# Substitutions in a minibinder against an Aeromonas AraC family regulator

The target was an AraC family transcriptional regulator from Aeromonas, possibly a single domain of it.

Target sequence: MQGYILKNLSKKISIDELAAFVDLNPSYATTLFRKEVGLSPVEFIVSKRIEYVKFLLVTTNKPILDIAMDAGFGSSSRFYDAFTAAVNLTPVAYRKKHSKHHM

Starting binder sequence: SEREKALAEVQESKKEYLRNVTFENRRALRRSYKEKAEEVLRRFRDSISEETARRIRRRMDILLRIVDALFEALQ

Folding the sequences together gives this model.
Amino acid sequence: MQGYILKNLSKKISIDELAAFVDLNPSYATTLFRKEVGLSPVEFIVSKRIEYVKFLLVTTNKPILDIAMDAGFGSSSRFYDAFTAAVNLTPVAYRKKHSKHHM
Amino acid sequence: SEREKALAEVQESKKEYLRNVTFENRRALRRSYKEKAEEVLRRFRDSISEETARRIRRRMDILLRIVDALFEALQ
């Protein structure tokens, strides 16, 4: 599914071409996104991955690194950096504080 | 004013969408956001020019297309 979507975006509509299709140059589309959203596109997606990680930390007892992989993080160091920057707790500490599975 | 109130309600609908959208729910939240924005525009139609309403819809459409593309491309 992702490969098909990326192929269609690169062939007919990439993120830059989608912006151009709607009468915006790519630079303006990125600037508009940041103005409307308050984050860069990458920051926005990383924030959504972190929210998914928080959900899994609270609702499962899966190992931390398995959760990070499920959420799409390809590097444990980048995951820990991103999570700590966004949440101000380590993943273990967050789970301990908020998990319904905690005894 | 009524115009300012309408613009604030559209902005709040956008903020709620962006705050809550996920990889799993984006289709449902896109529909809910569009429906809420259209409801606001209809309720305040006497306070918002047709040109302003068209601009709001266009910006919303652009935002939704970019967000969908990002979820598909950067997953």

None of these binders was made or assayed, and all structures and binding effects are computed predictions.

## Round 1: Q75E

Q75E, at the binder's C-terminus, left predicted binding about the same, and the starting design was kept. The glutamine had only grazed target R49. Although glutamate could in principle pair with an arginine, it formed no persistent contact with the target.

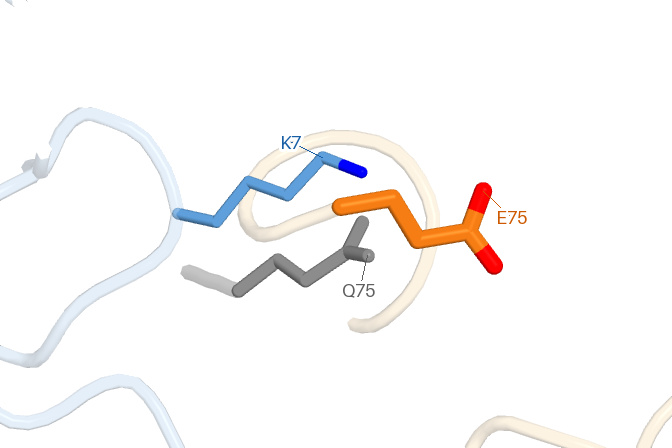
Q75E near target K7, with the old binder overlaid on the new pose and, as in all close-ups, the old side chain gray, the new one orange and target residues blue. Only one of the repeated predictions is pictured each time, with dashes for its possible hydrogen bonds; the text follows the consensus of the predictions, so the two can differ.

## Round 2: E72D

The predicted effect of E72D, in binder helix 3, was neutral, and it was not adopted. Neither acidic side chain engaged the target consistently. Binder F71 lost its contact with target I45, at no evident cost.

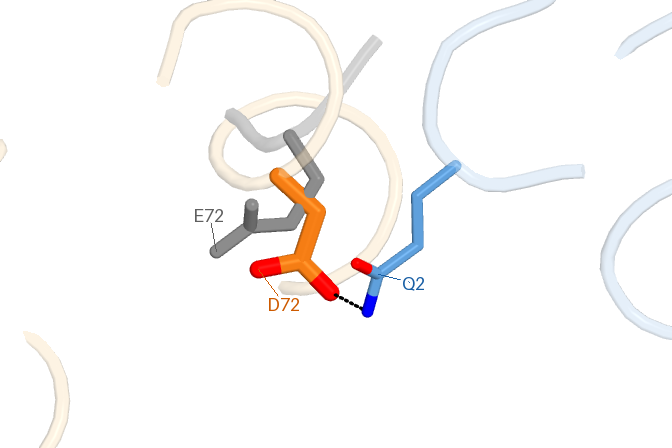
E72D and target Q2, with the old binder overlaid on the new pose.

## Round 3: L63F

With L63F in helix 3, the binder was predicted to bind worse, so leucine stayed. The leucine had brushed target E36 and V37, whereas phenylalanine rested firmly against both. Binder R59 also moved away from the like charge of target K35. Both changes look favorable, so the contacts did not explain the decline.

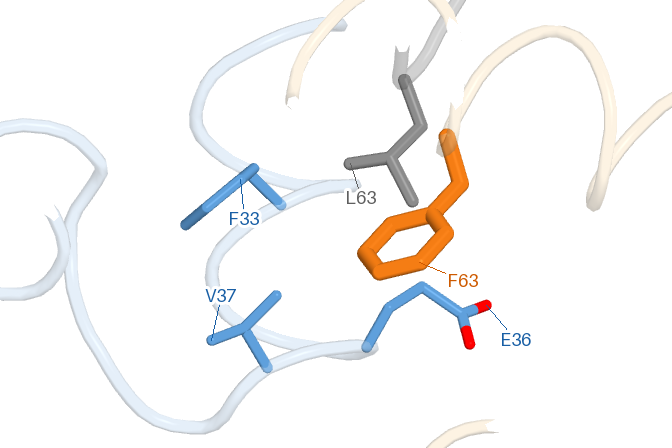
L63F with target F33, E36 and V37.

## Round 4: L70F

L70F came out behind in the prediction and was discarded. The leucine, in helix 3, had sat against a hydrophobic patch formed by target F33, P41 and I45. The phenylalanine variant could not be placed reliably, leaving its contacts uncertain. A larger, rigid ring may fit this patch poorly.

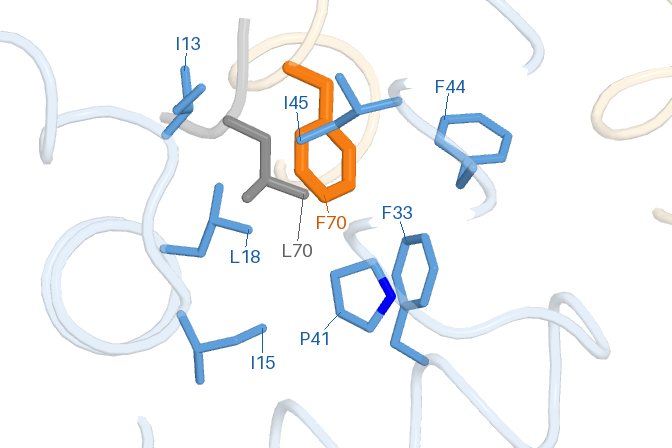
L70F with target I13, I15, L18, F33, P41, F44 and I45.

## Round 5: A69E

A69E, also in helix 3, made no appreciable difference to predicted binding and was not retained. Alanine and glutamate each made only glancing contact with target L18, while binder I62 lost its contact with target L24. Position 69 seemed peripheral enough to tolerate a charge.

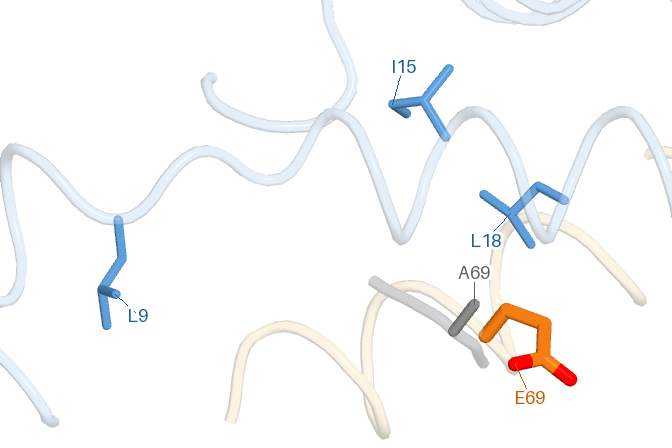
A69E with target L9, I15 and L18.

## Round 6: E72A

The E72A variant came out level with the starting design in the prediction, and the glutamate was kept. Like glutamate and aspartate, alanine had no lasting contact with the target. Neither length nor charge appeared to matter much at this helix 3 position.

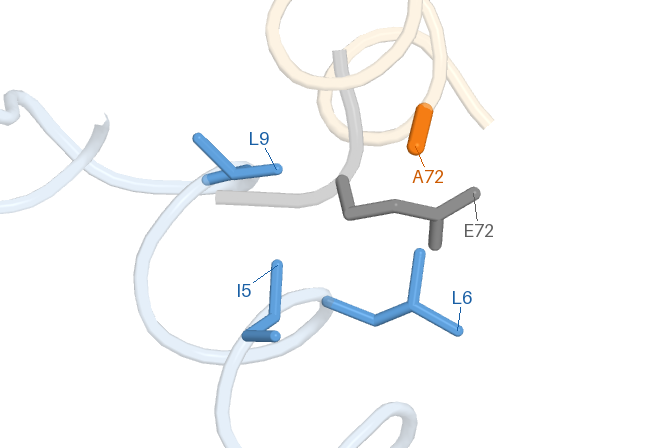
E72A with target I5, L6 and L9.

## Round 7: A73G

A73G, in the loop after helix 3, was predicted to bind far better and became the best design so far. The alanine had made no consistent target contact, and glycine only skimmed target R49. The larger changes lay elsewhere. Binder F23, in the loop after helix 1, gained contacts with target K48 and Y52, and binder E24 came to rest on target F55. Meanwhile, binder L74 gave up its contact with target I45 and its backbone hydrogen bond to R49.

Glycine permits backbone conformations that are unfavorable for alanine. It may have let the tail rearrange, allowing the F23 loop to settle more closely against the target.

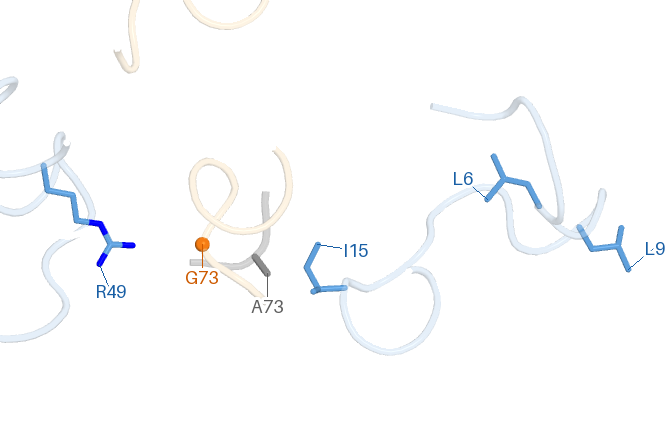
A73G with target L6, L9, I15 and R49.

## Round 8: E35R

Reversing a charge in binder helix 2 with E35R had a neutral predicted effect, and the A73G design remained the best so far. Both side chains lay away from the interface, which probably explains the indifference.

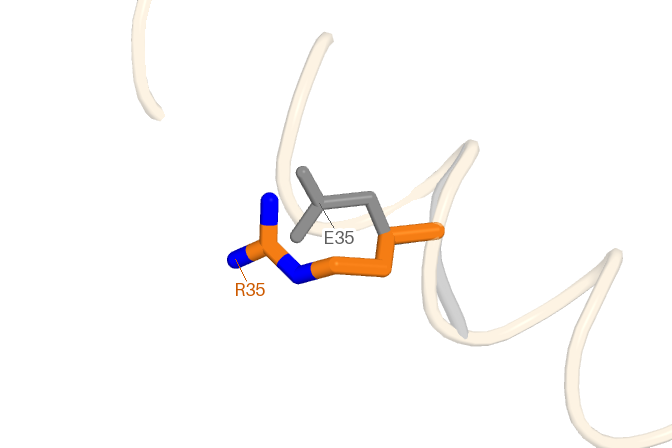
E35R, with the old binder overlaid on the new pose and no target residue close enough to draw.

## Round 9: F71I

F71I gave a poorer predicted binder and was dropped. The helix 3 phenylalanine had lain against target F44, I45 and K48, but isoleucine reached only F44. Binder F23 also lost its contacts with target I45, K48 and R49, although binder L63 gained one with target E36. The broad ring probably covered the surface better than a compact, branched side chain and may have helped position F23.

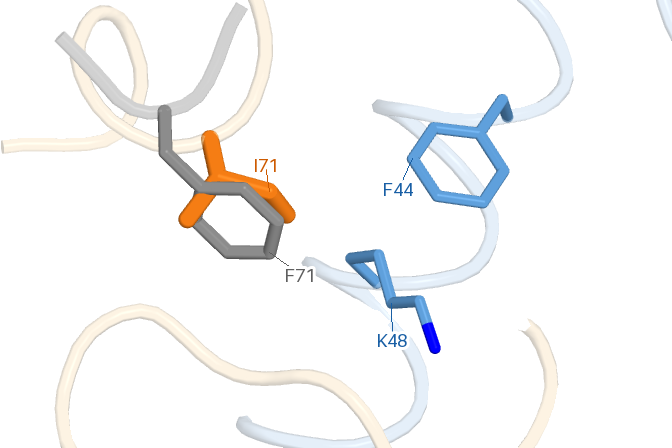
F71I with target F44 and K48, the old binder overlaid on the new pose.

## Round 10: I66M

The predicted effect of I66M, in helix 3, was positive, and the design carrying both A73G and I66M became the best so far. Isoleucine had contacted target F33. Methionine kept that contact and extended to target L18 and V22, while binder L74 gained a contact with target E17. The longer, unbranched and flexible side chain plausibly followed this hydrophobic surface more closely.

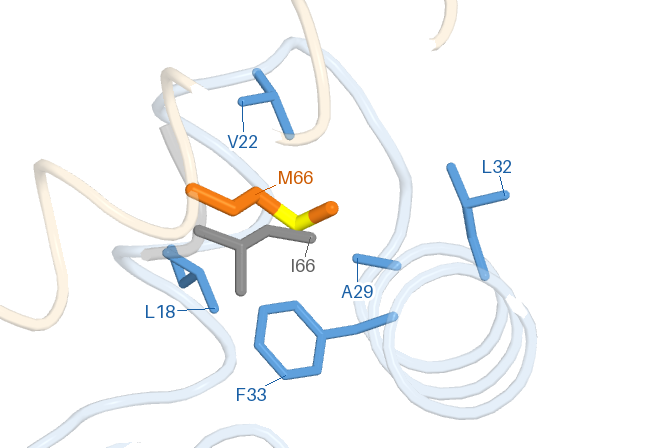
I66M with target L18, V22, A29, L32 and F33.

## Round 11: F71I

Repeated in the design containing M66, F71I came out behind in the prediction and was not kept. Isoleucine held on to target F44 and K48 but lost I45, and binder F23 separated from target K48, R49 and Y52. New contacts from binder I62, L63 and L74, to target L32, E36 and I45 respectively, evidently did not compensate. The disturbance of F23 in both backgrounds strengthened the inference that F71 supported that loop.

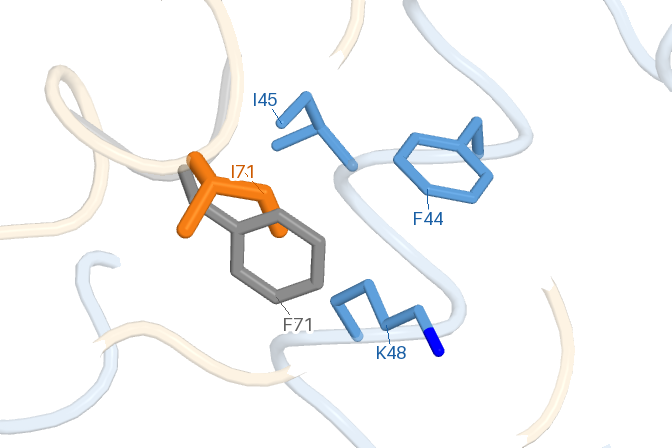
F71I with target F44, I45 and K48.

## Round 12: A69F

Predicted binding was essentially unchanged by A69F, so alanine was retained. In this background the alanine touched target F21, and phenylalanine added target E17 and L18. However, binder L70 and L74 both lost target L18, and binder L63 lost target F33. The ring seemed to trade contacts with its neighbors for no net benefit. Together with A69E, this suggested a tolerant position.

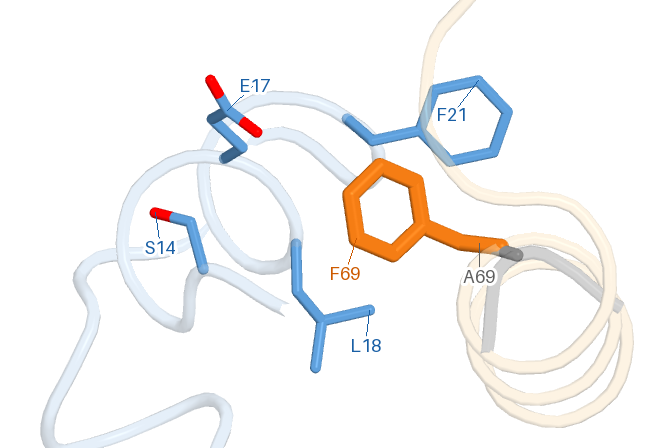
A69F with target S14, E17, L18 and F21.

## Round 13: L74Q

L74Q, in the C-terminal loop, was predicted to bind worse and was set aside. Leucine had nestled against target E17 and L18, whereas glutamine only grazed target I13. Binder L63 also lost target F33, and binder L70 lost target I13. A polar amide was probably a poor replacement for leucine in covering this partly nonpolar surface.

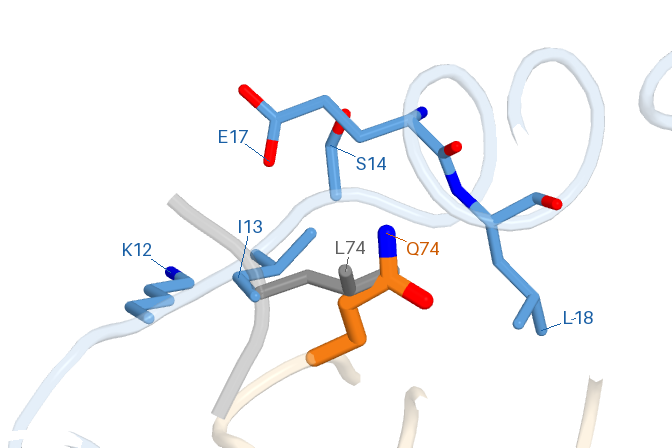
L74Q with target K12, I13, S14, E17 and L18.

## Round 14: R19A

R19A, in binder helix 1, was neither a better nor a poorer predicted binder, and arginine was kept. Its hydrogen bond to target K48 came from the binder backbone, so alanine preserved it. Binder L74 lost its contact with target L18 without a noticeable penalty. The arginine side chain appeared dispensable.

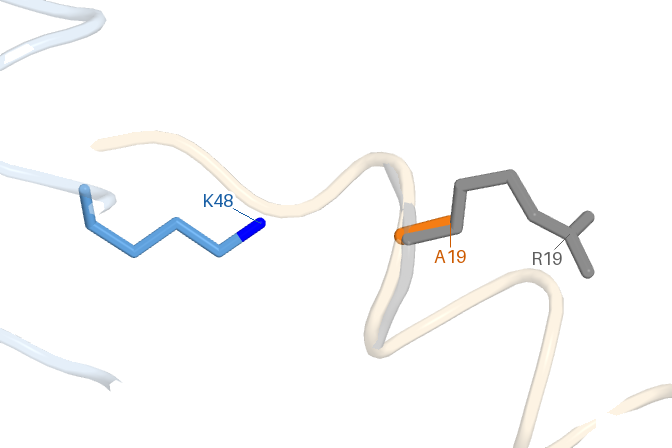
R19A with target K48.

## Round 15: F23Q

F23Q had a negative predicted effect and was not carried forward. The loop phenylalanine had lain against target K48, R49 and Y52, whose long aliphatic segments and aromatic ring can accommodate a flat hydrophobic group. Glutamine maintained none of these contacts. Binder E24 also lost target Y52, binder L70 lost target I13, and binder F71 lost target F44, suggesting that the ring had steadied the wider interface.

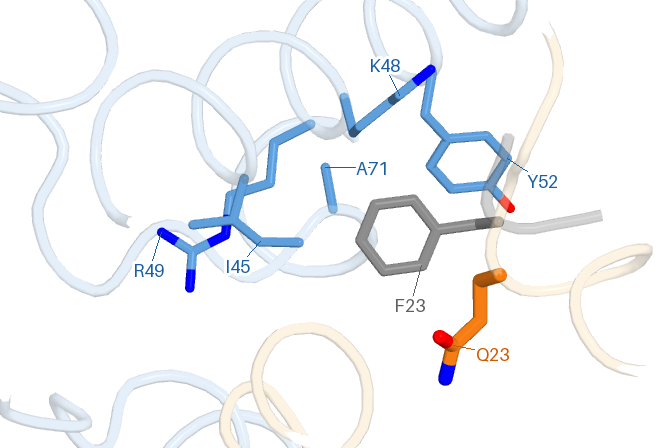
F23Q with target I45, K48, R49, Y52 and A71.

## Round 16: F23K

The F23K variant was a poorer predicted binder, so phenylalanine stayed. Lysine found no stable partner in place of the ring's contacts with target K48, R49 and Y52. Binder E24, L70 and L74 lost target Y52, I13 and E17 respectively, while binder I62 and L63 gained target L32 and E36. Repulsion from K48 and R49 may have contributed, but neutral glutamine had also been unfavorable, making loss of the hydrophobic ring the likelier shared cause.

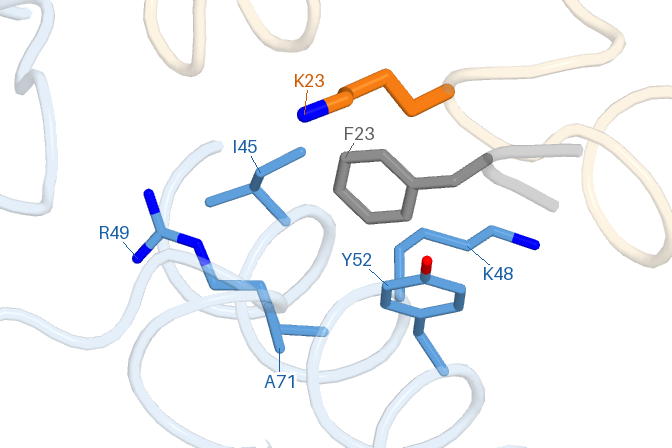
F23K with target I45, K48, R49, Y52 and A71.

## Round 17: L70Y

L70Y came out far behind in the prediction and was rejected. Leucine now occupied the center of a hydrophobic site formed by target I13, L18, F33, P41 and I45, of which tyrosine retained only I45. Binder F23 lost target K48 and Y52, and binder L74 lost target E17. As with L70F, an aromatic ring was probably too bulky here, and the hydroxyl may have added the cost of placing a polar group in nonpolar surroundings.

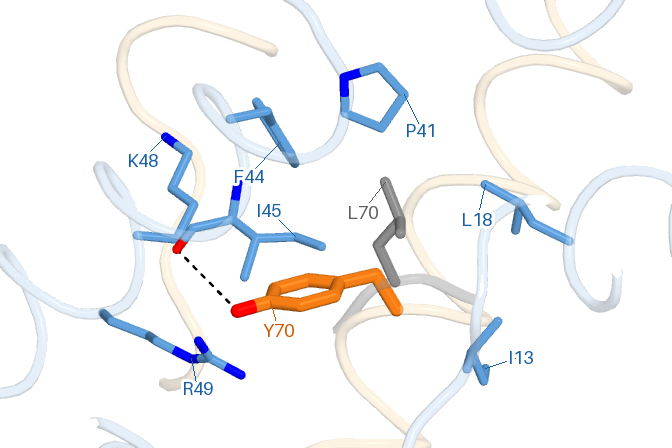
L70Y with target I13, L18, P41, F44, I45, K48 and R49.

## The final design and what the predictions favor

The best design overall carried A73G and I66M. It was predicted to bind far better than the starting design, and its interface was modelled with confidence.

Final binder sequence: SEREKALAEVQESKKEYLRNVTFENRRALRRSYKEKAEEVLRRFRDSISEETARRIRRRMDILLRMVDALFEGLQ

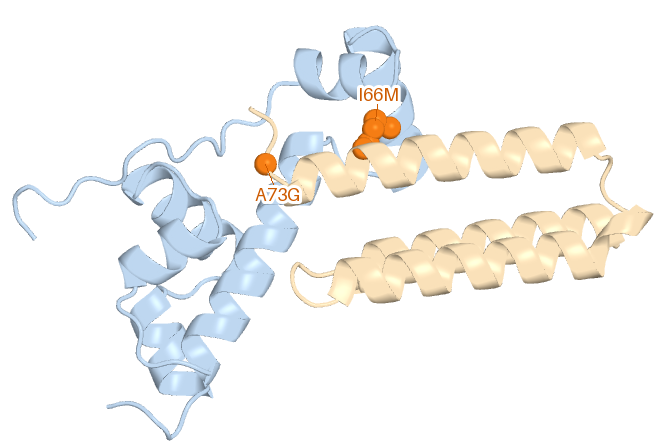
The final complex, with the target pale blue, the binder pale orange and side chains that differ from the start shown as orange spheres.

The predictions favored a hydrophobic face on binder helix 3, with each side chain matched to its site. Position 66 preferred flexible methionine to isoleucine across target L18, V22 and F33. Position 70 preferred leucine to aromatic rings against target I13, L18, F33, P41 and I45, while position 71 preferred phenylalanine over target F44, I45 and K48. In the binder's loops, the predictions favored phenylalanine at 23 against target K48, R49 and Y52, glycine at 73, and leucine at 74 against target E17 and L18.

The modelled interface also included salt bridges from binder K14 and R59 to target E36, and hydrogen bonds from the backbone of binder L18, R19 and V21 to target K48, although no substitution isolated their value. Binder positions 19, 35, 69, 72 and 75 tolerated the changes tried. The predictions argued against aromatic bulk at binder positions 63 and 70, isoleucine at 71, and polar replacements at 23 and 74.